# An antibody Fv against lysozyme from Callosobruchus maculatus

Target lysozyme: MAAPDKTAFRALAVYVMIAMVMSQEADQKCLGCICEAVSGCDTSSKCEGDKCGPYRISPAYWADAGKPTVNGESPDGATAYTNCVSDKSCAGSAVKAYMAKYKKDCNGDGVIDCDDFILIHLFGGDACTEHKLPGAVESRYEKCMKG

Starting Fv, numbered sequentially along each chain: VH: EVQLQESGPSLVKPSQTLSLTCSVTGDIERIFGYSWIRKFPGNKLEYMGYISYKDSIYYHPSLKSRISITRDTSKNQHYLQLSSVTTEDTATYYCANNGFKYWGEGTLVTVSA VL: DIVLTQSPATLSVTPGDSVSLSCRASQSVDKYLHWYQQKSHESPRLLIKYATTLESGIPSRFSGSGSGTDFTLSINSVETEDFGMYFCQQLKGRLRTFGGGTKLEIK

A model of the two together, with the target as the first chain:
């Protein structure tokens, strides 16, 4: 049996590092299931109170996420917030930036994954350790993540 | 406005099973699950394990063969069992929520012949 | 296993002094470190979560700093109610290891 190729060993080590980093990010399935859980991914620009768009993002959340914009629009423009949170791709970028800033093990299960990201989404980075998902949101989220 | 309280025997003989209950009152909507922690004489804290609100369980590797953490959601109670105890298991036992904001008052358990 | 080493073991101060307590991790725990105060016959009280975030209801004279392996709890102008034990706890992963503690006592 030949010794393991040095190149193959390094590739495996890099893969493990990449997988650990990706497990600490909100991937596209996670974004889709957060969207599904909070609005059914409704593409209208509906608002529930101050939270708008398919991800139900508030202006404060959007600002905290770094004020991402569509099509190079100025973040200080009067329509920057509403255009971004109404656009699924831009709103998804806001969610990803928000999660990168606040990621933590909210539910205390020892890993940082989408179960934590949806809590951070709903309750913010500080309070995510103190709230469970509401039952209807939890049901839609769990179904989406399994399916 | 969440309160946790440990209860159980204060004296256990070697080789027996230590059984403790954590009772929870207040707004349980804020609770993801519960951890058990113990403090040895000499102020050393040891994390023992948790049960999450979805029944995911973790045990400290050094305790894994002897520990059981369970819950009864209808009673808002969580349980610790530690089998085959020795005098080295003498400690104050705490339950806490998995955010560690809320702690019980602690209960001293002495393991003595 | 991640080992947390707290220093000093005992710190004797006069009320009004400002102090710093150290917690060193044997490997990086990123920002996932909590600080606790425990007075005699009381349960641990969460002071600082995630290295730097002050828990609600904790006086602003407490602050936390650091990341990775080196963490500091600072108390500006120690008050008489601050004497007691202080513990750090790492929360990277599922095993939540505690430090050995620092006793803050009146000089």
């Amino acid at each position: 049996m030949a010794a393991p190729d040095k190149t193959a060993f390094r590739a495996l080590a890099v893969y493990v590092m990449i997988a650990m980093v990706m497990s600490q990010e909100a991937d596209q399935k996670c974004l889709g299931c957060i969207c599904e859980a909070v609005s059914g991914c409704d593409t209208s620009s509906k608002c529930e109170g101050d939270k708008c768009g398919p991800y139900r993002i508030s202006p404060a959340y959007w600002a905290d996420a770094g004020k991402p914009t569509v099509n190079g629009e100025s973040p200080d423009g009067a329509t920057a917030y509403t255009n971004c949170v109404s656009d699924k791709s831009c709103a998804g970028s806001a969610v990803k930036a928000y999660m990168a800033k606040y990621k933590k093990d909210c539910n205390g299960d020892g890993v940082i994954d989408c179960d934590d990201f949806i809590l951070i989404h709903l309750f913010g980075g500080d309070a995510c350790t103190e709230h469970k998902l509401p039952g209807a949101v939890e049901s839609r989220y769990e179904k989406c993540m399994k399916g | 406005e969440v309160q946790l309280q440990e209860s159980g025997p204060s004296l256990v003989k070697p080789s027996q099973t230590l059984s403790l209950t954590c009772s929870v009152t207040g707004d349980i909507e804020r609770i993801f699950g519960y951890s058990w922690i113990r403090k040895f004489p000499g102020n050393k804290l040891e994390y023992m394990g948790y049960i999450s609100y979805k029944d995911s369980i973790y045990y400290h590797p050094s305790l894994k063969s002897r520990i059981s953490i369970t819950r009864d959601t209808s009673k808002n109670q969580h349980y610790l069992q530690l089998s085959s105890v020795t005098t080295e298991d003498t400690a104050t036992y705490y339950c806490a929520n998995n955010g560690f904001k809320y702690w019980g008052e602690g209960t001293l358990v002495t393991v003595s012949a | 296993d991640i080992v947390l080493t707290q220093s000093p073991a005992t710190l004797s101060v006069t009320p009004g002094d400002s102090v710093s307590l150290s917690c060193r991790a044997s490997q990086s725990v990123d920002k996932y470190l909590h600080w606790y105060q425990q007075k005699s016959h009381e349960s641990p009280r969460l002071l600082i979560k995630y290295a730097t975030t002050l828990e609600s209801g904790i006086p602003s004279r407490f602050s936390g700093s650091g990341s990775g392996t080196d963490f500091t709890l600072s108390i500006n102008s120690v008050e008489t109610e601050d004497f007691g034990m202080y513990f750090c706890q790492q929360l990277k992963g599922r095993l939540r290891t505690f430090g050995g503690g620092t006793k803050l006592e009146i000089k």

All structures here are computer models, and every effect on binding is predicted from them rather than measured.

## Step 1: heavy p.Asn98Thr and light p.Arg96Lys

With heavy p.Asn98Thr in CDR-H3 and light p.Arg96Lys in CDR-L3, the design ranks better than the start and becomes the incumbent. Heavy Thr98 rests against target Gly108, as the asparagine does. Light Arg96 forms a salt bridge with target Asp105 and a hydrogen bond to the Gly108 backbone, whereas the lysine only grazes target Asp105 and Gly110. These contacts do not explain the gain, and neither replacement can be credited alone.

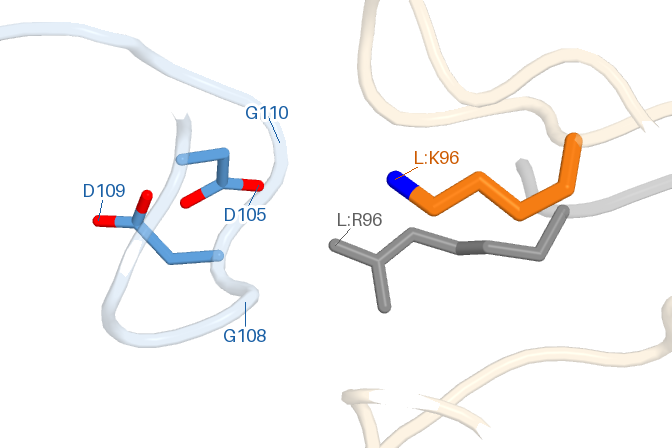
Light p.Arg96Lys beside target Asp105, Gly108 and Gly110, with the old side chain gray, the new one orange and target residues blue. Each close-up shows one of several predicted models, with close polar atoms joined by dashes; some don't hold up in repeat predictions, and the text doesn't count them.

## Step 2: heavy p.Tyr53Phe

Heavy p.Tyr53Phe in CDR-H2 ranks about level with the incumbent, which stays. Both rings lie against target Lys132, whose long aliphatic stem suits an aromatic face. The hydroxyl appears to add little in this background.

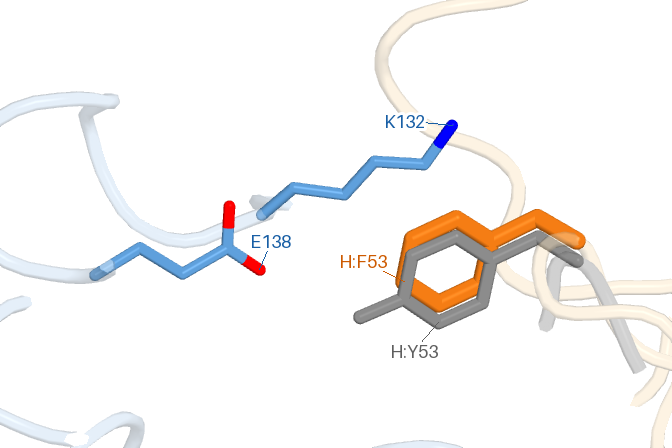
Heavy p.Tyr53Phe with target Lys132 and Glu138.

## Step 3: light p.Tyr32Ile and light p.Arg94His

Combining light p.Tyr32Ile in CDR-L1 with light p.Arg94His in CDR-L3 ranks far worse, and both are dropped. In the incumbent, light Tyr32 hydrogen-bonds to the backbone of target Lys103 and covers target Lys104 and Ile112, while light Arg94 lies over target Gly110. The variant cannot be placed reliably on the target, so its contacts are unknown. Isoleucine lacks both ring and hydroxyl, a plausible cost, though the shorter histidine may share the blame.

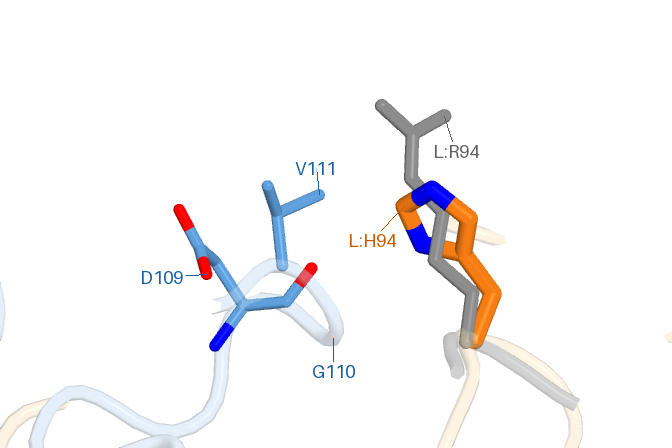
Light p.Arg94His, overlaid on the earlier design's pose, near target Asp109, Gly110 and Val111.

## Step 4: heavy p.Tyr53Lys

On its own, heavy p.Tyr53Lys ranks far worse, so the tyrosine stays. Its ring leans on target Lys132, while the lysine variant yields no trustworthy model of the complex. Since phenylalanine is tolerated, the likely trouble is losing the ring, putting a positive charge beside a target lysine, or both.

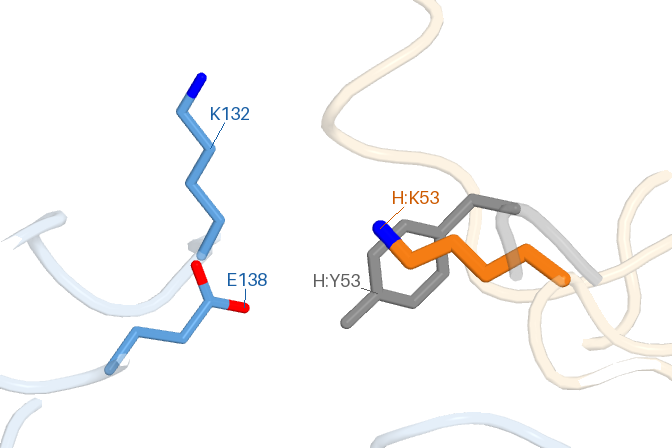
Heavy p.Tyr53Lys with target Lys132 and Glu138.

## Step 5: heavy p.Lys101Arg and light p.Tyr50Trp

Heavy p.Lys101Arg in CDR-H3 and light p.Tyr50Trp in CDR-L2 together rank better and are carried forward. The arginine preserves the lysine's salt bridge with target Glu130. The tryptophan keeps the tyrosine's contact with target Lys104 and also reaches target Thr129. A broader ring may bury more surface, and a guanidinium offers more ways to meet a carboxylate, but the two effects are not separated.

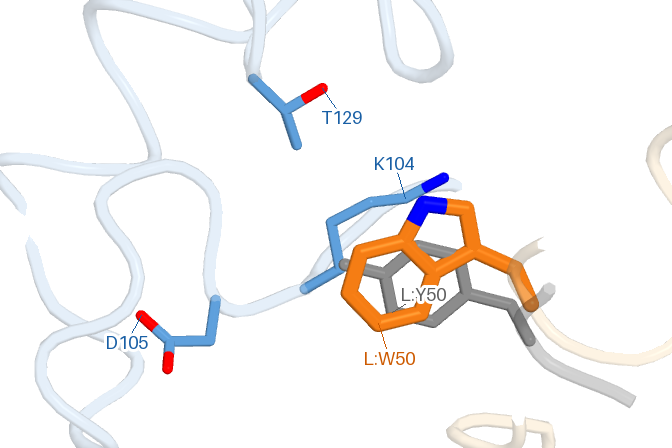
Light p.Tyr50Trp among target Lys104, Asp105 and Thr129.

## Step 6: light p.Tyr32His and light p.Thr53Tyr

The variant carrying light p.Tyr32His and, in CDR-L2, light p.Thr53Tyr ranks far worse and is set aside. Histidine still meets target Lys104 but loses the tyrosine's bond to the Lys103 backbone and its contact with Ile112. Light Tyr53 settles against target Asp126, which the threonine only brushes.

Other shifts look favorable: light Lys49 and Lys96 gain salt bridges with target Asp126 and Asp105, respectively, and light Lys31 no longer sits near the like charge of target Lys104. The fall despite these suggests that the light Tyr32 contacts matter more, although a cost from light Tyr53 remains possible.

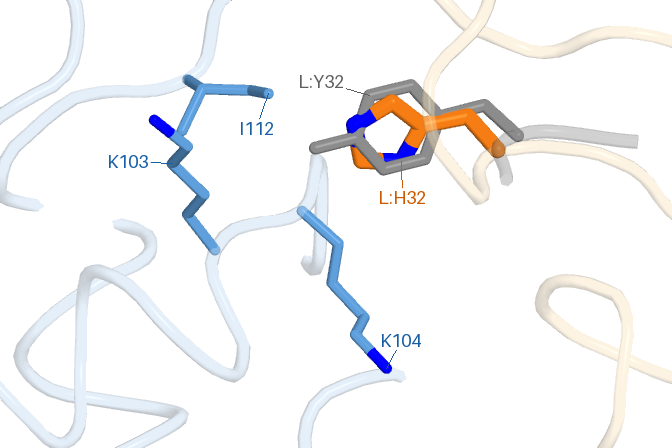
Light p.Tyr32His with target Lys103, Lys104 and Ile112.

## Step 7: heavy p.Phe32Glu and heavy p.Lys54Tyr

Heavy p.Phe32Glu in CDR-H1, paired with heavy p.Lys54Tyr in CDR-H2, ranks far worse, leaving the incumbent in place. Heavy Phe32 nestles among target Asn107, Leu119, Thr129, His131 and Lys132, and heavy Lys54 forms a salt bridge with target Glu142. No dependable arrangement emerges for the variant. Burying a carboxylate in place of a nonpolar ring is probably costly, and tyrosine cannot supply the lysine's charge, so either replacement could be responsible.

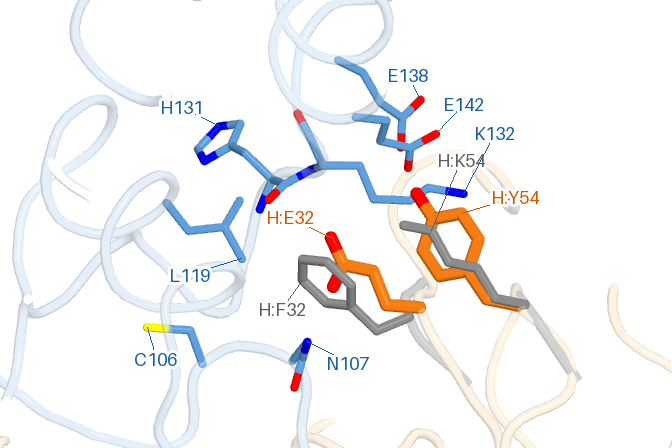
Heavy p.Phe32Glu and p.Lys54Tyr, overlaid on the earlier design's pose, with target Asn107, Leu119, His131, Lys132 and Glu142.

## Step 8: heavy p.Phe32Leu

The single replacement heavy p.Phe32Leu ranks better and gives the new incumbent. Leucine retains the ring's contacts with target Asn107, Thr129, His131 and Lys132, giving up Leu119. Heavy Glu29 gains a backbone-to-backbone hydrogen bond with target Lys132, and light Lys96 a salt bridge with target Asp105. Meanwhile heavy Arg30 loses its salt bridge with target Glu130, and heavy Tyr50 its bond to the target Asp109 backbone. A smaller side chain that is still hydrophobic may let CDR-H1 seat more comfortably.

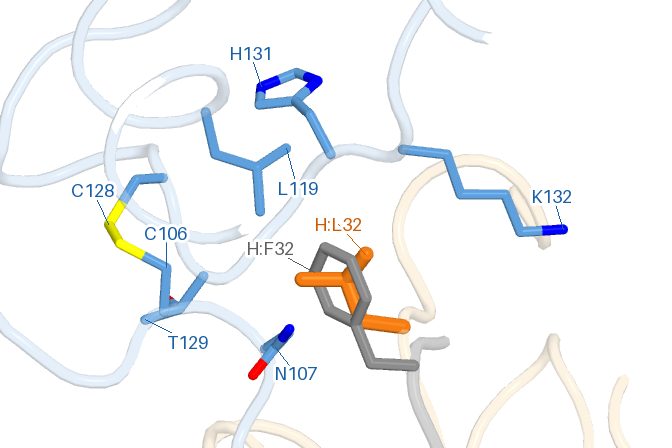
Heavy p.Phe32Leu among target Asn107, Leu119, Thr129, His131 and Lys132.

## Step 9: heavy p.Arg30Lys and light p.Trp50Tyr

With heavy p.Arg30Lys in CDR-H1 and the reversion light p.Trp50Tyr, the design ranks worse, and neither is kept. Heavy residue 30 still touches target Glu130, and light residue 50 still touches target Lys104. However, both bonds gained in step 8 disappear. In exchange, heavy Tyr50 regains its bond to target Asp109, and target Glu130 gains a contact with heavy Leu32 and a salt bridge with heavy Arg101. The larger side chains may support a better overall fit, but the local contacts show no clear cause.

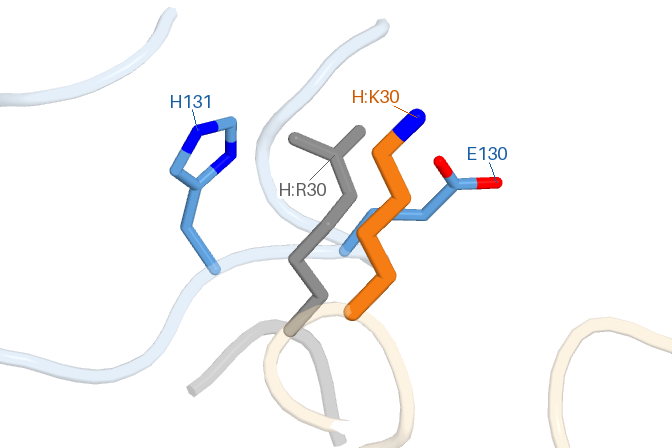
Heavy p.Arg30Lys beside target Glu130 and His131.

## Step 10: heavy p.Arg101Gly and light p.Tyr32Val

Heavy p.Arg101Gly plus light p.Tyr32Val ranks worse, and the incumbent holds. Neither new residue keeps a stable contact, whereas heavy Arg101 lies against target Glu130 and light Tyr32 engages target Lys103, Lys104 and Ile112. Both replacements are presumably too short to reach. New contacts from heavy Tyr50 to target Asn107 and Gly108, and from heavy Thr98 to target Thr129, apparently do not compensate.

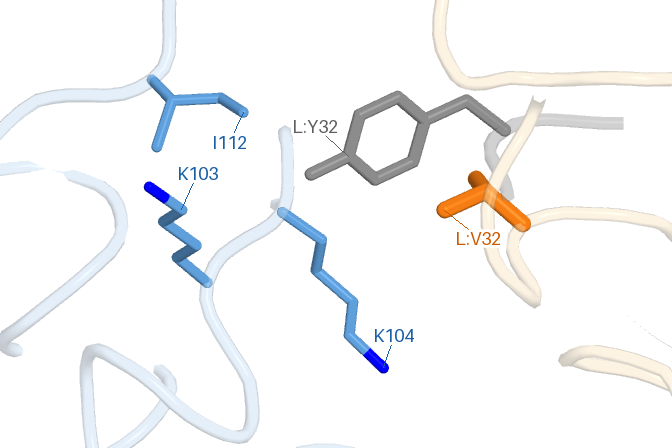
Light p.Tyr32Val with target Lys103, Lys104 and Ile112.

## Step 11: heavy p.Tyr53Ser and light p.Lys96Arg

Pairing heavy p.Tyr53Ser with the reversion light p.Lys96Arg ranks worse, so both are discarded. In the incumbent, heavy Tyr53 lies along target Lys132 and hydrogen-bonds to target Glu138, but serine only skims Lys132. Light Arg96 keeps the salt bridge with target Asp105 and adds a bond to the Gly108 backbone, while heavy Tyr50 gains one to the target Asp109 backbone. The missing ring is the likelier cause, consistent with steps 2 and 4, though it is not isolated.

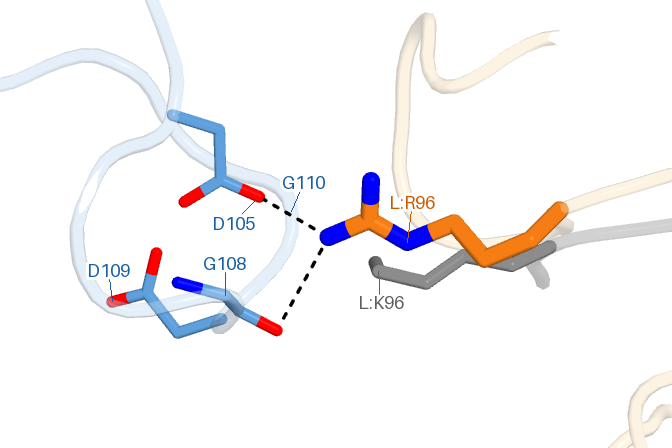
Light p.Lys96Arg with target Asp105, Gly108, Asp109 and Gly110.

## Step 12: heavy p.Ile28Tyr and light p.Trp50His

Heavy p.Ile28Tyr in CDR-H1 and light p.Trp50His rank far worse together and are not adopted. The isoleucine just reaches target Lys132, while the tyrosine finds no lasting partner. Histidine, like tryptophan, meets target Lys104. Elsewhere, the backbone pairing of heavy Glu29 with target Lys132 gives way to a different hydrogen bond, heavy Tyr50 picks up target Gly108, and light Lys49 bonds to the target Asp126 backbone. A smaller, more polar ring may cover target Lys104 less well, but the contacts hardly account for so large a fall.

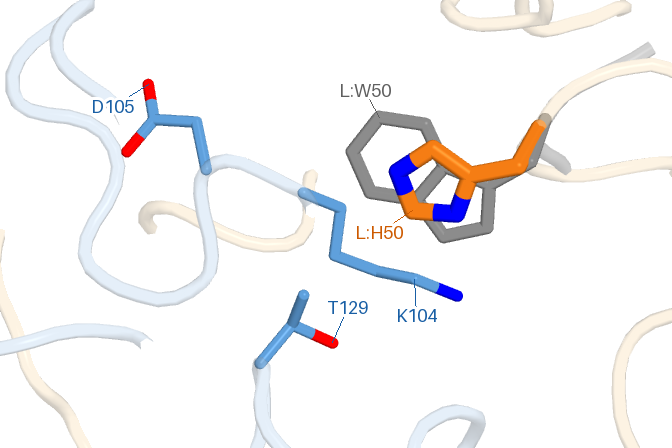
Light p.Trp50His near target Lys104, Asp105 and Thr129.

## Step 13: heavy p.Gly99Met

Heavy p.Gly99Met in CDR-H3 leaves the ranking essentially unchanged, and the glycine stays. Methionine rests on target Thr129, where glycine makes only glancing contact with Thr129 and Glu130. Target Glu130 gains salt bridges with heavy Arg30 and Arg101 and a contact with heavy Leu32, but the two bonds gained in step 8 are lost. The gains and losses may simply cancel.

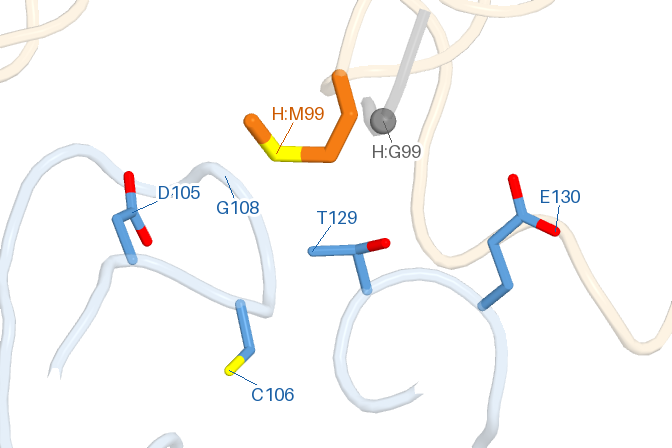
Heavy p.Gly99Met with target Cys106, Gly108, Thr129 and Glu130.

## Step 14: heavy p.Tyr50Phe and light p.Gly93Asp

The design with heavy p.Tyr50Phe in CDR-H2 and light p.Gly93Asp in CDR-L3 ranks about the same, and the incumbent remains. Phenylalanine extends the ring's contact from target Asp109 to Gly108, and heavy Thr98 settles against target Asn107. Light residue 93 stays peripheral, brushing target Gly110 but no longer Asp105. The two bonds from step 8 again disappear, possibly offsetting the added packing.

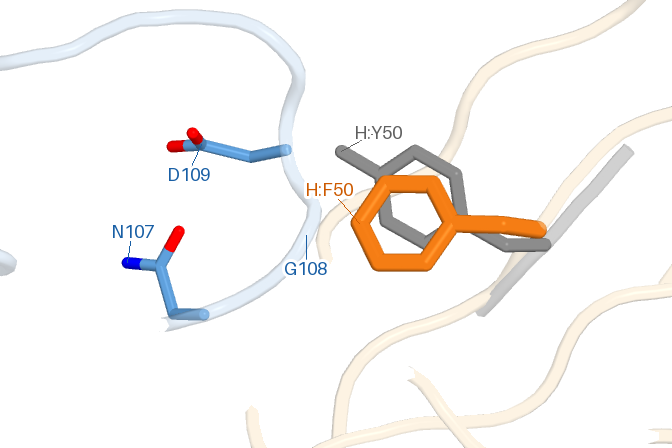
Heavy p.Tyr50Phe beside target Asn107, Gly108 and Asp109.

## Step 15: heavy p.Tyr50Phe and heavy p.Thr98Asn

Joined by the reversion heavy p.Thr98Asn, heavy p.Tyr50Phe ranks better, and both are kept. Phenylalanine again covers target Gly108 as well as Asp109. Where threonine only grazes target Asn107 and Gly108, asparagine sits against Asn107 and hydrogen-bonds to the backbones of target Cys106 and Thr129. Its amide can both donate and accept hydrogen bonds, which suits exposed loop backbone. That bridge plausibly helps, but it is absent with the same asparagine in the starting design, so it seems to depend on the surroundings. Neither replacement is tested alone.

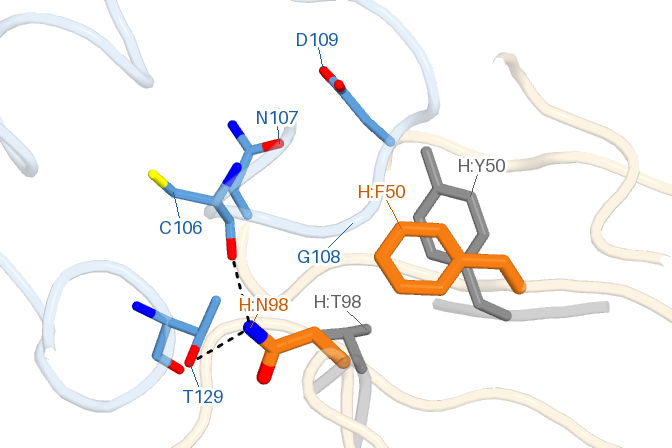
Heavy p.Thr98Asn and p.Tyr50Phe with target Cys106, Asn107, Gly108, Asp109 and Thr129.

## The resulting design

The best design overall is that of step 15, which ranks far better than the start and has a confidently predicted interface. It carries heavy p.Phe32Leu, p.Tyr50Phe and p.Lys101Arg, with light p.Tyr50Trp and p.Arg96Lys.

Final Fv: VH: EVQLQESGPSLVKPSQTLSLTCSVTGDIERILGYSWIRKFPGNKLEYMGFISYKDSIYYHPSLKSRISITRDTSKNQHYLQLSSVTTEDTATYYCANNGFRYWGEGTLVTVSA VL: DIVLTQSPATLSVTPGDSVSLSCRASQSVDKYLHWYQQKSHESPRLLIKWATTLESGIPSRFSGSGSGTDFTLSINSVETEDFGMYFCQQLKGRLKTFGGGTKLEIK

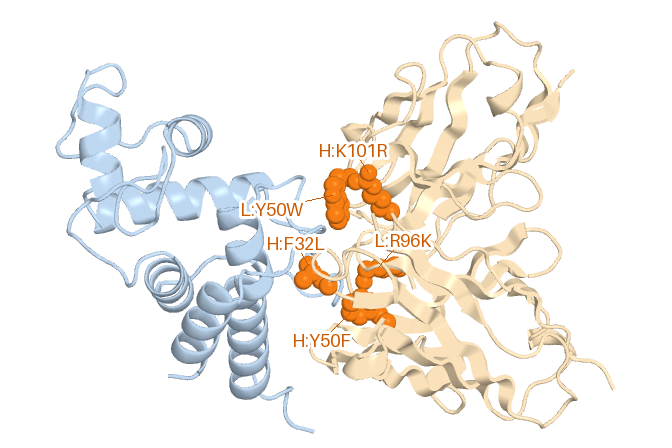
The whole final complex, with the target pale blue, the binder pale orange and side chains that differ from the start as orange spheres.

## What this target wants from a binder

The predictions favor nonpolar packing and backbone hydrogen bonds along two target loop stretches, Lys103 to Ile112 and Thr129 to Lys132. Single replacements give the clearest guidance: leucine over phenylalanine at heavy 32, and an aromatic ring at heavy 53 against target Lys132.

Paired replacements suggest, less firmly, tyrosine at light 32 and tryptophan at light 50 around target Lys104, and heavy Phe50 together with heavy Asn98 along target Cys106 to Asp109. In the final model, positive side chains meet acidic ones, with light Lys96 at target Asp105 and heavy Lys54 at the helical target residues Glu138 and Glu142.

The predictions disfavor lysine at heavy 53 and, on paired evidence, serine there, glutamate at heavy 32, and smaller side chains at light 32 or light 50. Extra salt bridges to target Glu130 or Asp126 bring no predicted advantage when other contacts are lost along the way.